User: The target is a putative pre-16S rRNA nuclease from a Chloroflexota bacterium: MVGQRVRDRRKRPGRCLGVDFGLARVGLAVSDPERVIASPVKAAATEGALVHIKSLVAERGVTEIVVGVPLHMDGSMSPMGEDALAFVGQLRAVVDIPVFTTDERLSTVEAERALNEVDSPSQRRHRVKGRVDSAAAAIILQTYLDGG

The starting minibinder is: EDVRRRIRRLMRMIEALIEPIGGGPKFRPRLVKMREQHEESDDEDDLEDFAIYLKILLRRIKRRIRRRRRRRQ

Folding the sequences together gives this model.
Amino acid sequence: MVGQRVRDRRKRPGRCLGVDFGLARVGLAVSDPERVIASPVKAAATEGALVHIKSLVAERGVTEIVVGVPLHMDGSMSPMGEDALAFVGQLRAVVDIPVFTTDERLSTVEAERALNEVDSPSQRRHRVKGRVDSAAAAIILQTYLDGG
Amino acid sequence: EDVRRRIRRLMRMIEALIEPIGGGPKFRPRLVKMREQHEESDDEDDLEDFAIYLKILLRRIKRRIRRRRRRRQ
């Protein structure tokens, strides 16, 4: 009976939801049912995110959640990482599906690099407006799914 | 420039790169579905997030192709 659990995040049934926690906003992404590709979805305000995520889980048939935890680059826990873990605890209390955490250090650097590589006025304004939450969530989720 | 045009260009570039390496049948239908879901959004911030995500995907694919070419001997 044992020995089957191990292999591949893509073999688990149902969509996976990725979360990029922030103090004001939470970035969100959802995979297809076969867990091949992550897609960003509309971010939510952190105040109310638990209700929103619970609704999204039901509406999209989500069976697993992964939350990025921002660590310092040396691996130590950051204050934002502590807040993210507190959010994970709250989320586990309101959903009946597994909630995992994943290290987002490399995904965050990758997203920031992509933001900084375009120097057009419109993209600079988008960066200043505090967007990329759901792009980061999608990269976190995609990295998680590919991490086998 | 129109973010929707940017998205379509990025998707065409991704599709062109994955087709020769055998990823197309698995990946392409899902990319098309993602585009359809995002094209109808009136929220420019959602569209910009999607464009950034596609840019990162494209870079990951280009990197893998460059590594494959350098190992050929």

Where do they meet?

Advisor: Binder helices 2 and 3 cover the target's A38–P40 strand, its flanking loops, and helices spanning E110–V118 and R131–D146. Each effect reflects a model's assessment of the interface, so structures and outcomes alike are computed, not measured.

User: Should the binder edit F27L bind worse than the start?

Advisor: No, it is predicted to bind better and becomes the baseline. This helix 2 position trades target V36 for I37, which leucine may fit more comfortably. New polar contacts elsewhere could also contribute.

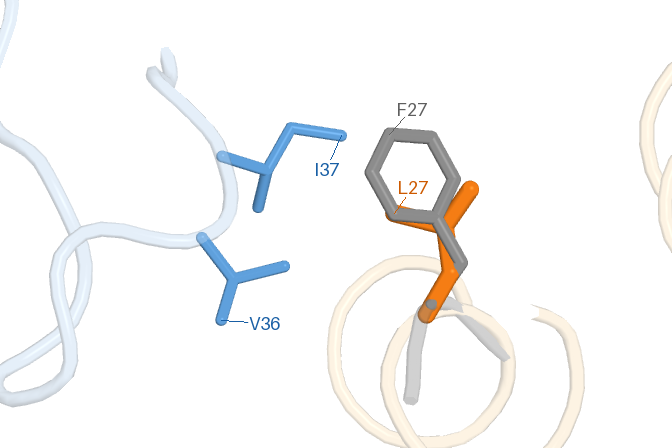
F27L beside V36 and I37, with the old side chain gray, the new one orange and target residues blue. Here and below, any dashes link polar atoms that lie close in one sampled model; the description keeps to bonds found in a majority of the models.

User: True or false: E48K+Y53F, in helix 3, would outperform the baseline.

Advisor: True, as modelled, and both edits carry forward. Position 48 leaves target S122, Q123 and H126 for a salt bridge with D119, though near positive R131. F53 loses tyrosine's hydrogen bonds to target A38 and Q142 but keeps packing there and reaches I37. This step cannot apportion the credit.

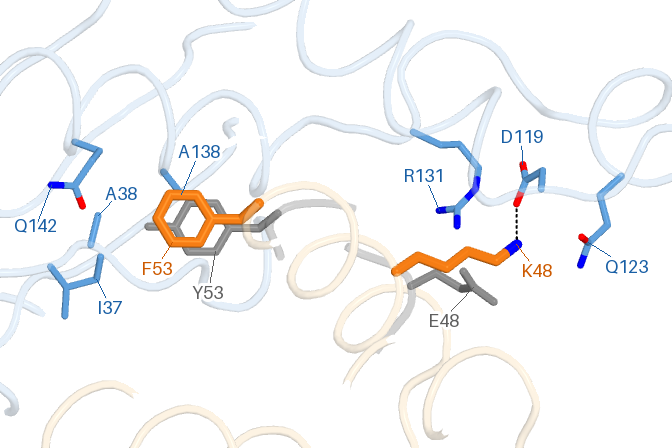
E48K+Y53F with target I37, A38, D119, R131 and Q142.

User: Is D49S+K55Y, also in helix 3, a weaker or stronger partner?

Advisor: Predicted weaker, so the baseline stays. S49 keeps aspartate's packing on target P40, S134 and A135, switching its backbone hydrogen bond from A135 to R131. Binder positions 55 and 59 both lose salt bridges to target E117. Either edit could be responsible.

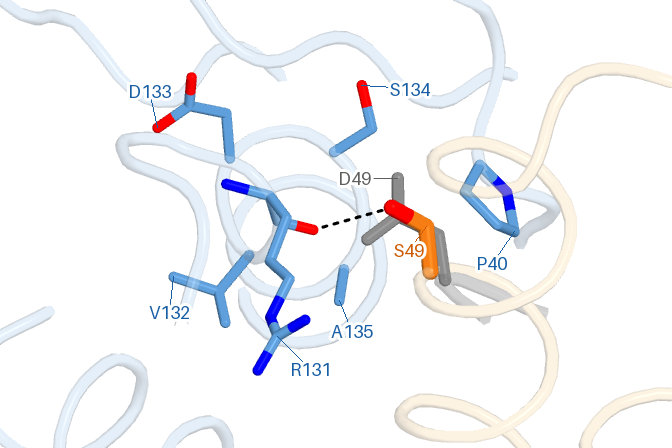
D49S with target P40, R131, S134 and A135.

User: Should D49E bind worse?

Advisor: Yes, the prediction is worse. Glutamate leaves target P40 and hydrogen-bonds to the backbone of V132, D133 and S134. Perhaps extending a negative charge toward D133 is costly.

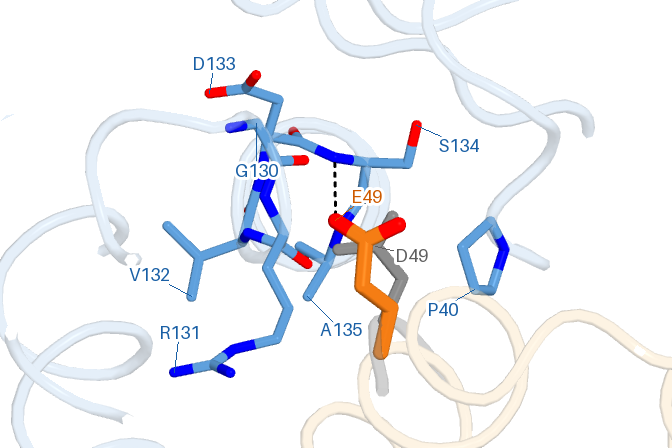
D49E with target P40 and V132–A135.

User: True or false: D49H would beat the baseline.

Advisor: False, it is predicted to do far worse. The model cannot place this binder reliably, so new contacts are unknown. A ring may be awkward where aspartate fits between target P40 and A135.

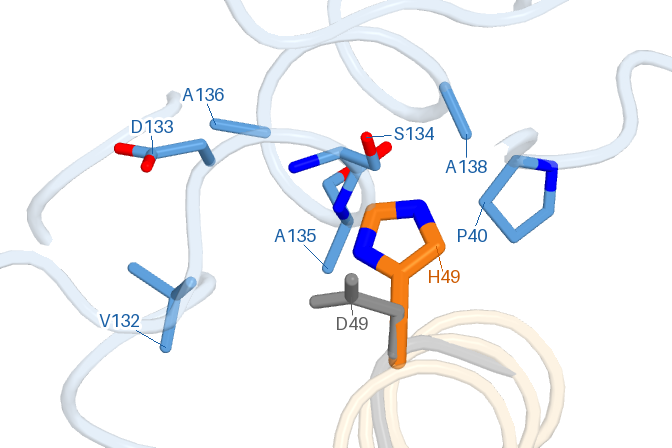
D49H overlaid on the earlier design's pose, near target P40, S134 and A135.

User: Is K55Y alone weaker or stronger?

Advisor: Weaker, the model suggests. Tyrosine lies against target A114 and E117, but both lysine's salt bridge to E117 and binder R59's disappear. The ring may disturb that neighboring pair, and this edit needs no help from D49S to cause a setback.

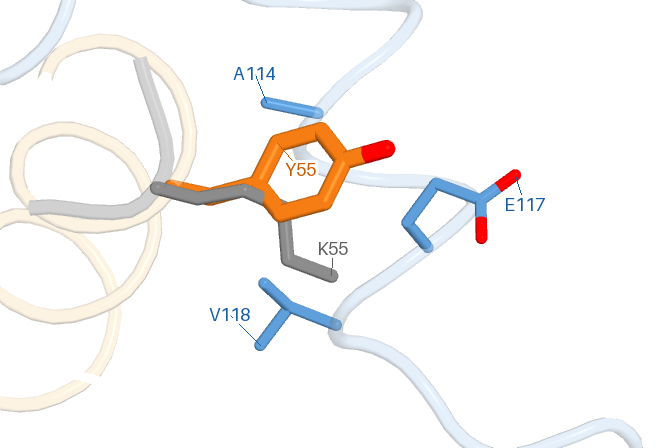
K55Y with target A114, E117 and V118.

User: Should D49Q bind worse?

Advisor: No, it is expected to bind about the same, and D49 stays. Glutamine retains target P40 and hydrogen-bonds to the backbone of R131, S134 and A135. It matches glutamate's length, suggesting that D49E's trouble is where it puts its charge.

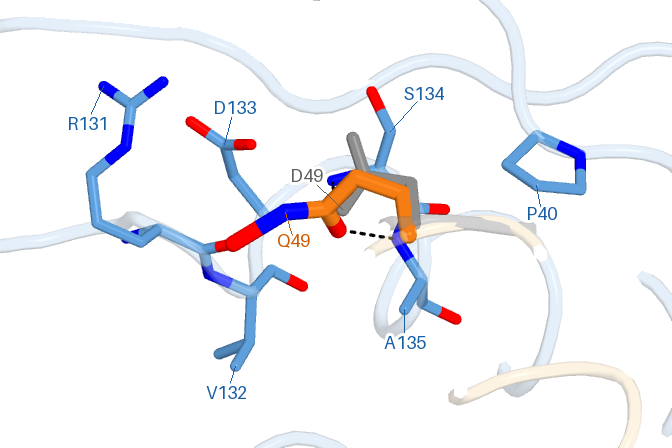
D49Q with target P40, R131, S134 and A135.

User: True or false: H38F, in helix 2, would outperform the baseline.

Advisor: False, it is predicted to fall far behind, with no dependable binding pose. Histidine rests on target P40 and hydrogen-bonds to S39. Phenylalanine cannot form that bond, which may explain the drop.

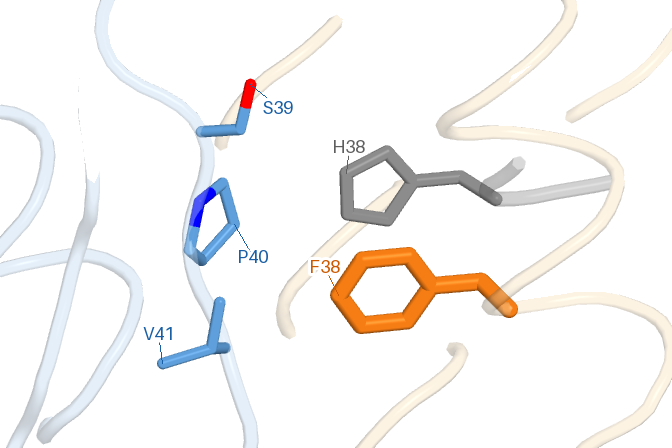
H38F with target S39, P40 and V41.

User: Is D43E+K55F weaker or stronger?

Advisor: Much weaker in the prediction, and its placement is uncertain. The edits alter two salt bridges, from binder loop residue D43 to target K42 and from K55 to target E117. Another ring at 55 is suspect, but neither edit is isolated.

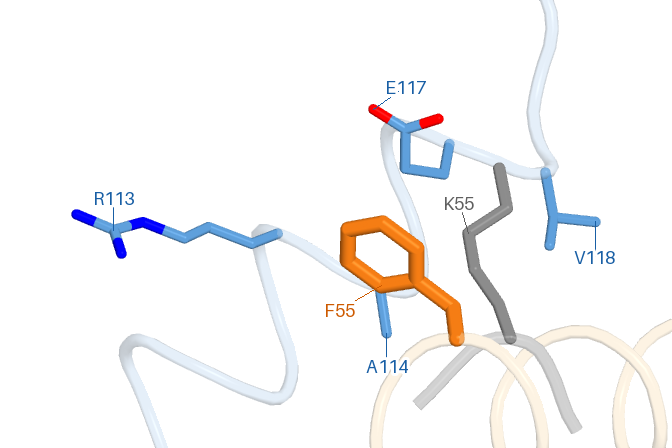
K55F with target A114, E117 and V118.

User: Should K48Q bind worse?

Advisor: No, the computed result is about level, so K48 stays. Glutamine gives up the salt bridge to target D119, escapes R131's like charge, and meets S122, Q123 and H126. A positive charge seems optional here.

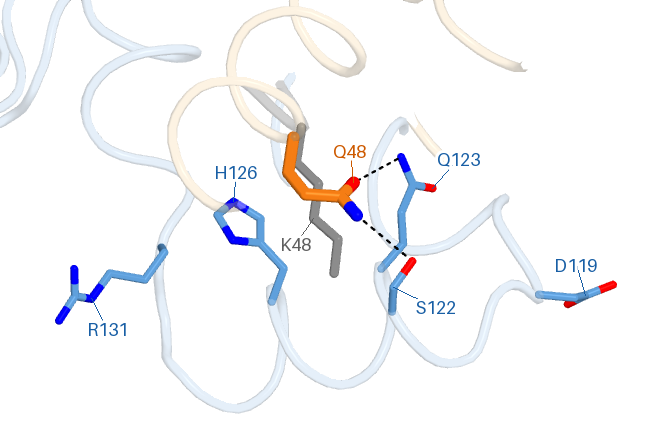
K48Q with target D119, S122, Q123, H126 and R131.

User: True or false: I52M, in helix 3, would beat the baseline.

Advisor: False, it is predicted to be far worse, without a trustworthy pose. Isoleucine nestles among target A111, A114, L115 and A135. Methionine is also hydrophobic, so its longer, unbranched shape may be the problem.

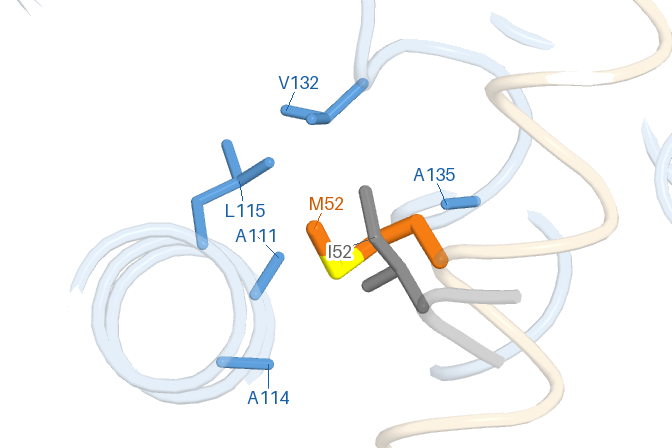
I52M with target A111, A114, L115 and A135.

User: Is D46I weaker or stronger?

Advisor: Predicted stronger, making it the new baseline. This helix 3 aspartate only grazes target P40, whereas isoleucine settles against P40 and V41. Covering that nonpolar surface plausibly outweighs the lost salt bridge between binder K48 and target D119.

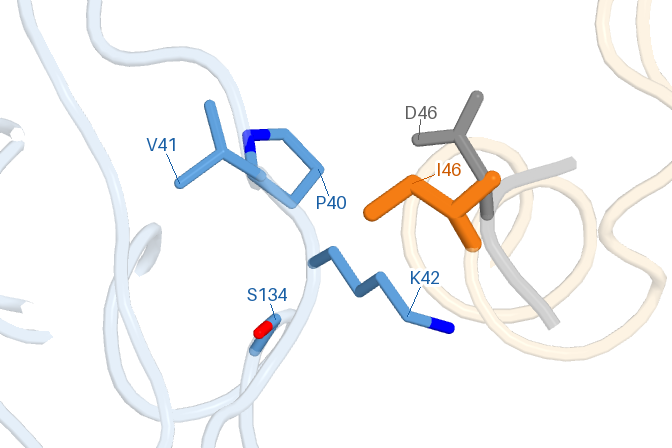
D46I with target P40, V41 and K42.

User: Should the reversion F53Y bind worse?

Advisor: Yes, it is modelled as worse, so F53 stays. Tyrosine regains hydrogen bonds to target Q142 and the A38 backbone but loses I37. Those bonds may not repay burying a hydroxyl, which supports Y53F contributing to the earlier gain.

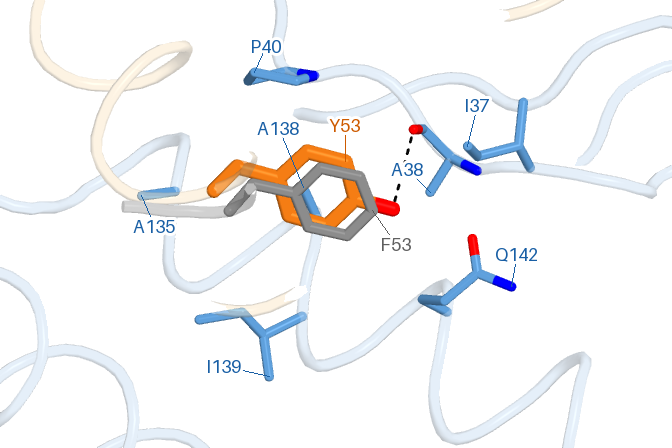
F53Y with target I37, A38, P40, A138 and Q142.

User: True or false: D49Q+K55T would outperform the baseline.

Advisor: False, the two are predicted to tie, and neither edit is kept. Q49 again hydrogen-bonds to the target backbone, while T55 exchanges the salt bridge with target E117 for contact with A114.

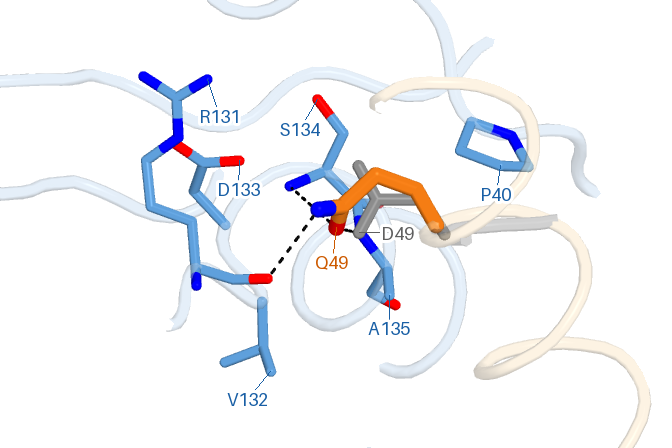
D49Q with target P40, R131, S134 and A135.

User: Is K55T alone weaker or stronger?

Advisor: Apparently neither, by prediction, so K55 stays. Threonine again touches target A114, and binder R59 keeps its salt bridge to E117. Lysine's own bridge thus looks dispensable, and tyrosine's cost may come from bulk or from disrupting R59.

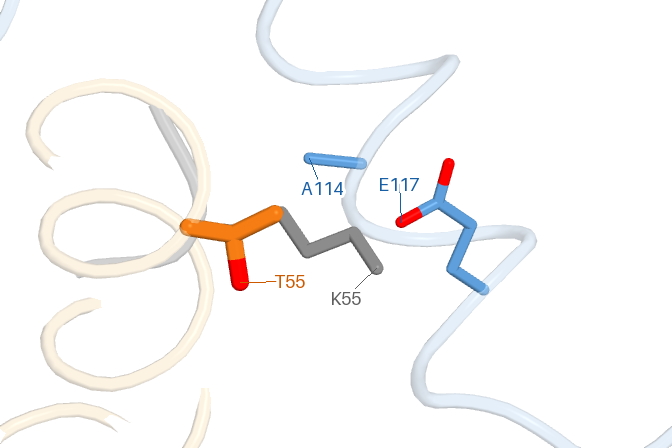
K55T with target A114 and E117.

User: Should P29R+L54A bind worse?

Advisor: Yes, far worse in the model. Neither position, in binder helices 2 and 3 respectively, touches the target consistently before or after, so contacts don't explain it. The binder's own fold may suffer.

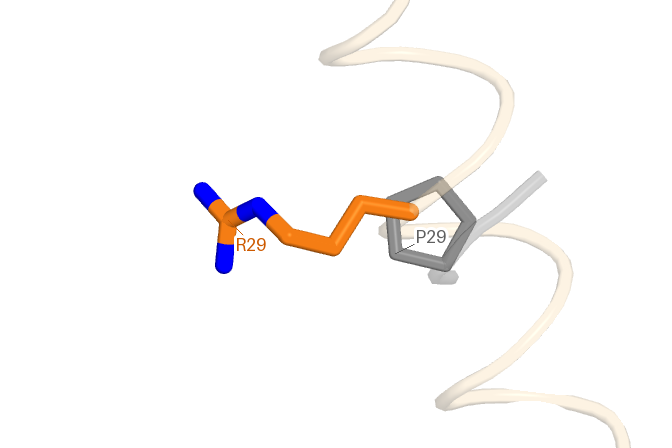
P29R, with no target residue near enough to draw.

User: Which design comes out best?

Advisor: F27L+D46I+E48K+Y53F, predicted to bind far better than the start, with a confidently modelled interface: EDVRRRIRRLMRMIEALIEPIGGGPKLRPRLVKMREQHEESDDEDILKDFAIFLKILLRRIKRRIRRRRRRRQ

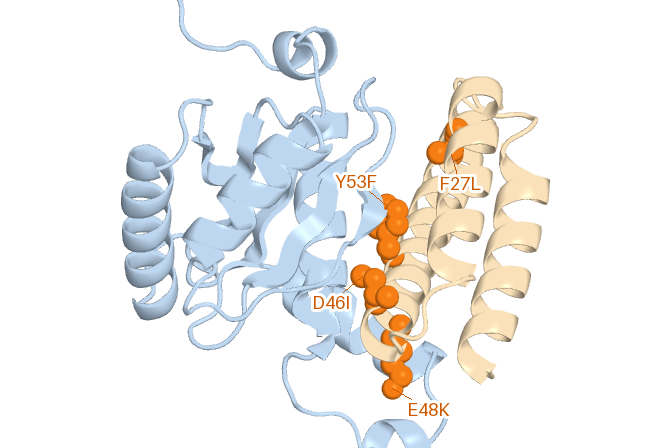
The final complex, with the target pale blue, the binder pale orange and changed side chains as orange spheres.

User: What does this target want from a binder?

Advisor: The predictions favor hydrophobic side chains along the target's I37–V41 stretch: binder L27 on I37, I46 on P40 and V41, and phenylalanine rather than tyrosine at 53. They also favor keeping branched I52 against target L115 and A135, and hydrogen-bonding H38 beside P40.

Binder position 49 accepts aspartate or glutamine, 48 lysine or glutamine, and 55 lysine or threonine. Salt bridges from binder R30, D43, R59 and R60 to target D32/E34, K42, E117 and E110 frame the interface, though none is tested alone.

The predictions argue against glutamate or histidine at 49, phenylalanine at 38, methionine at 52, aromatic rings at 55, and P29R+L54A together.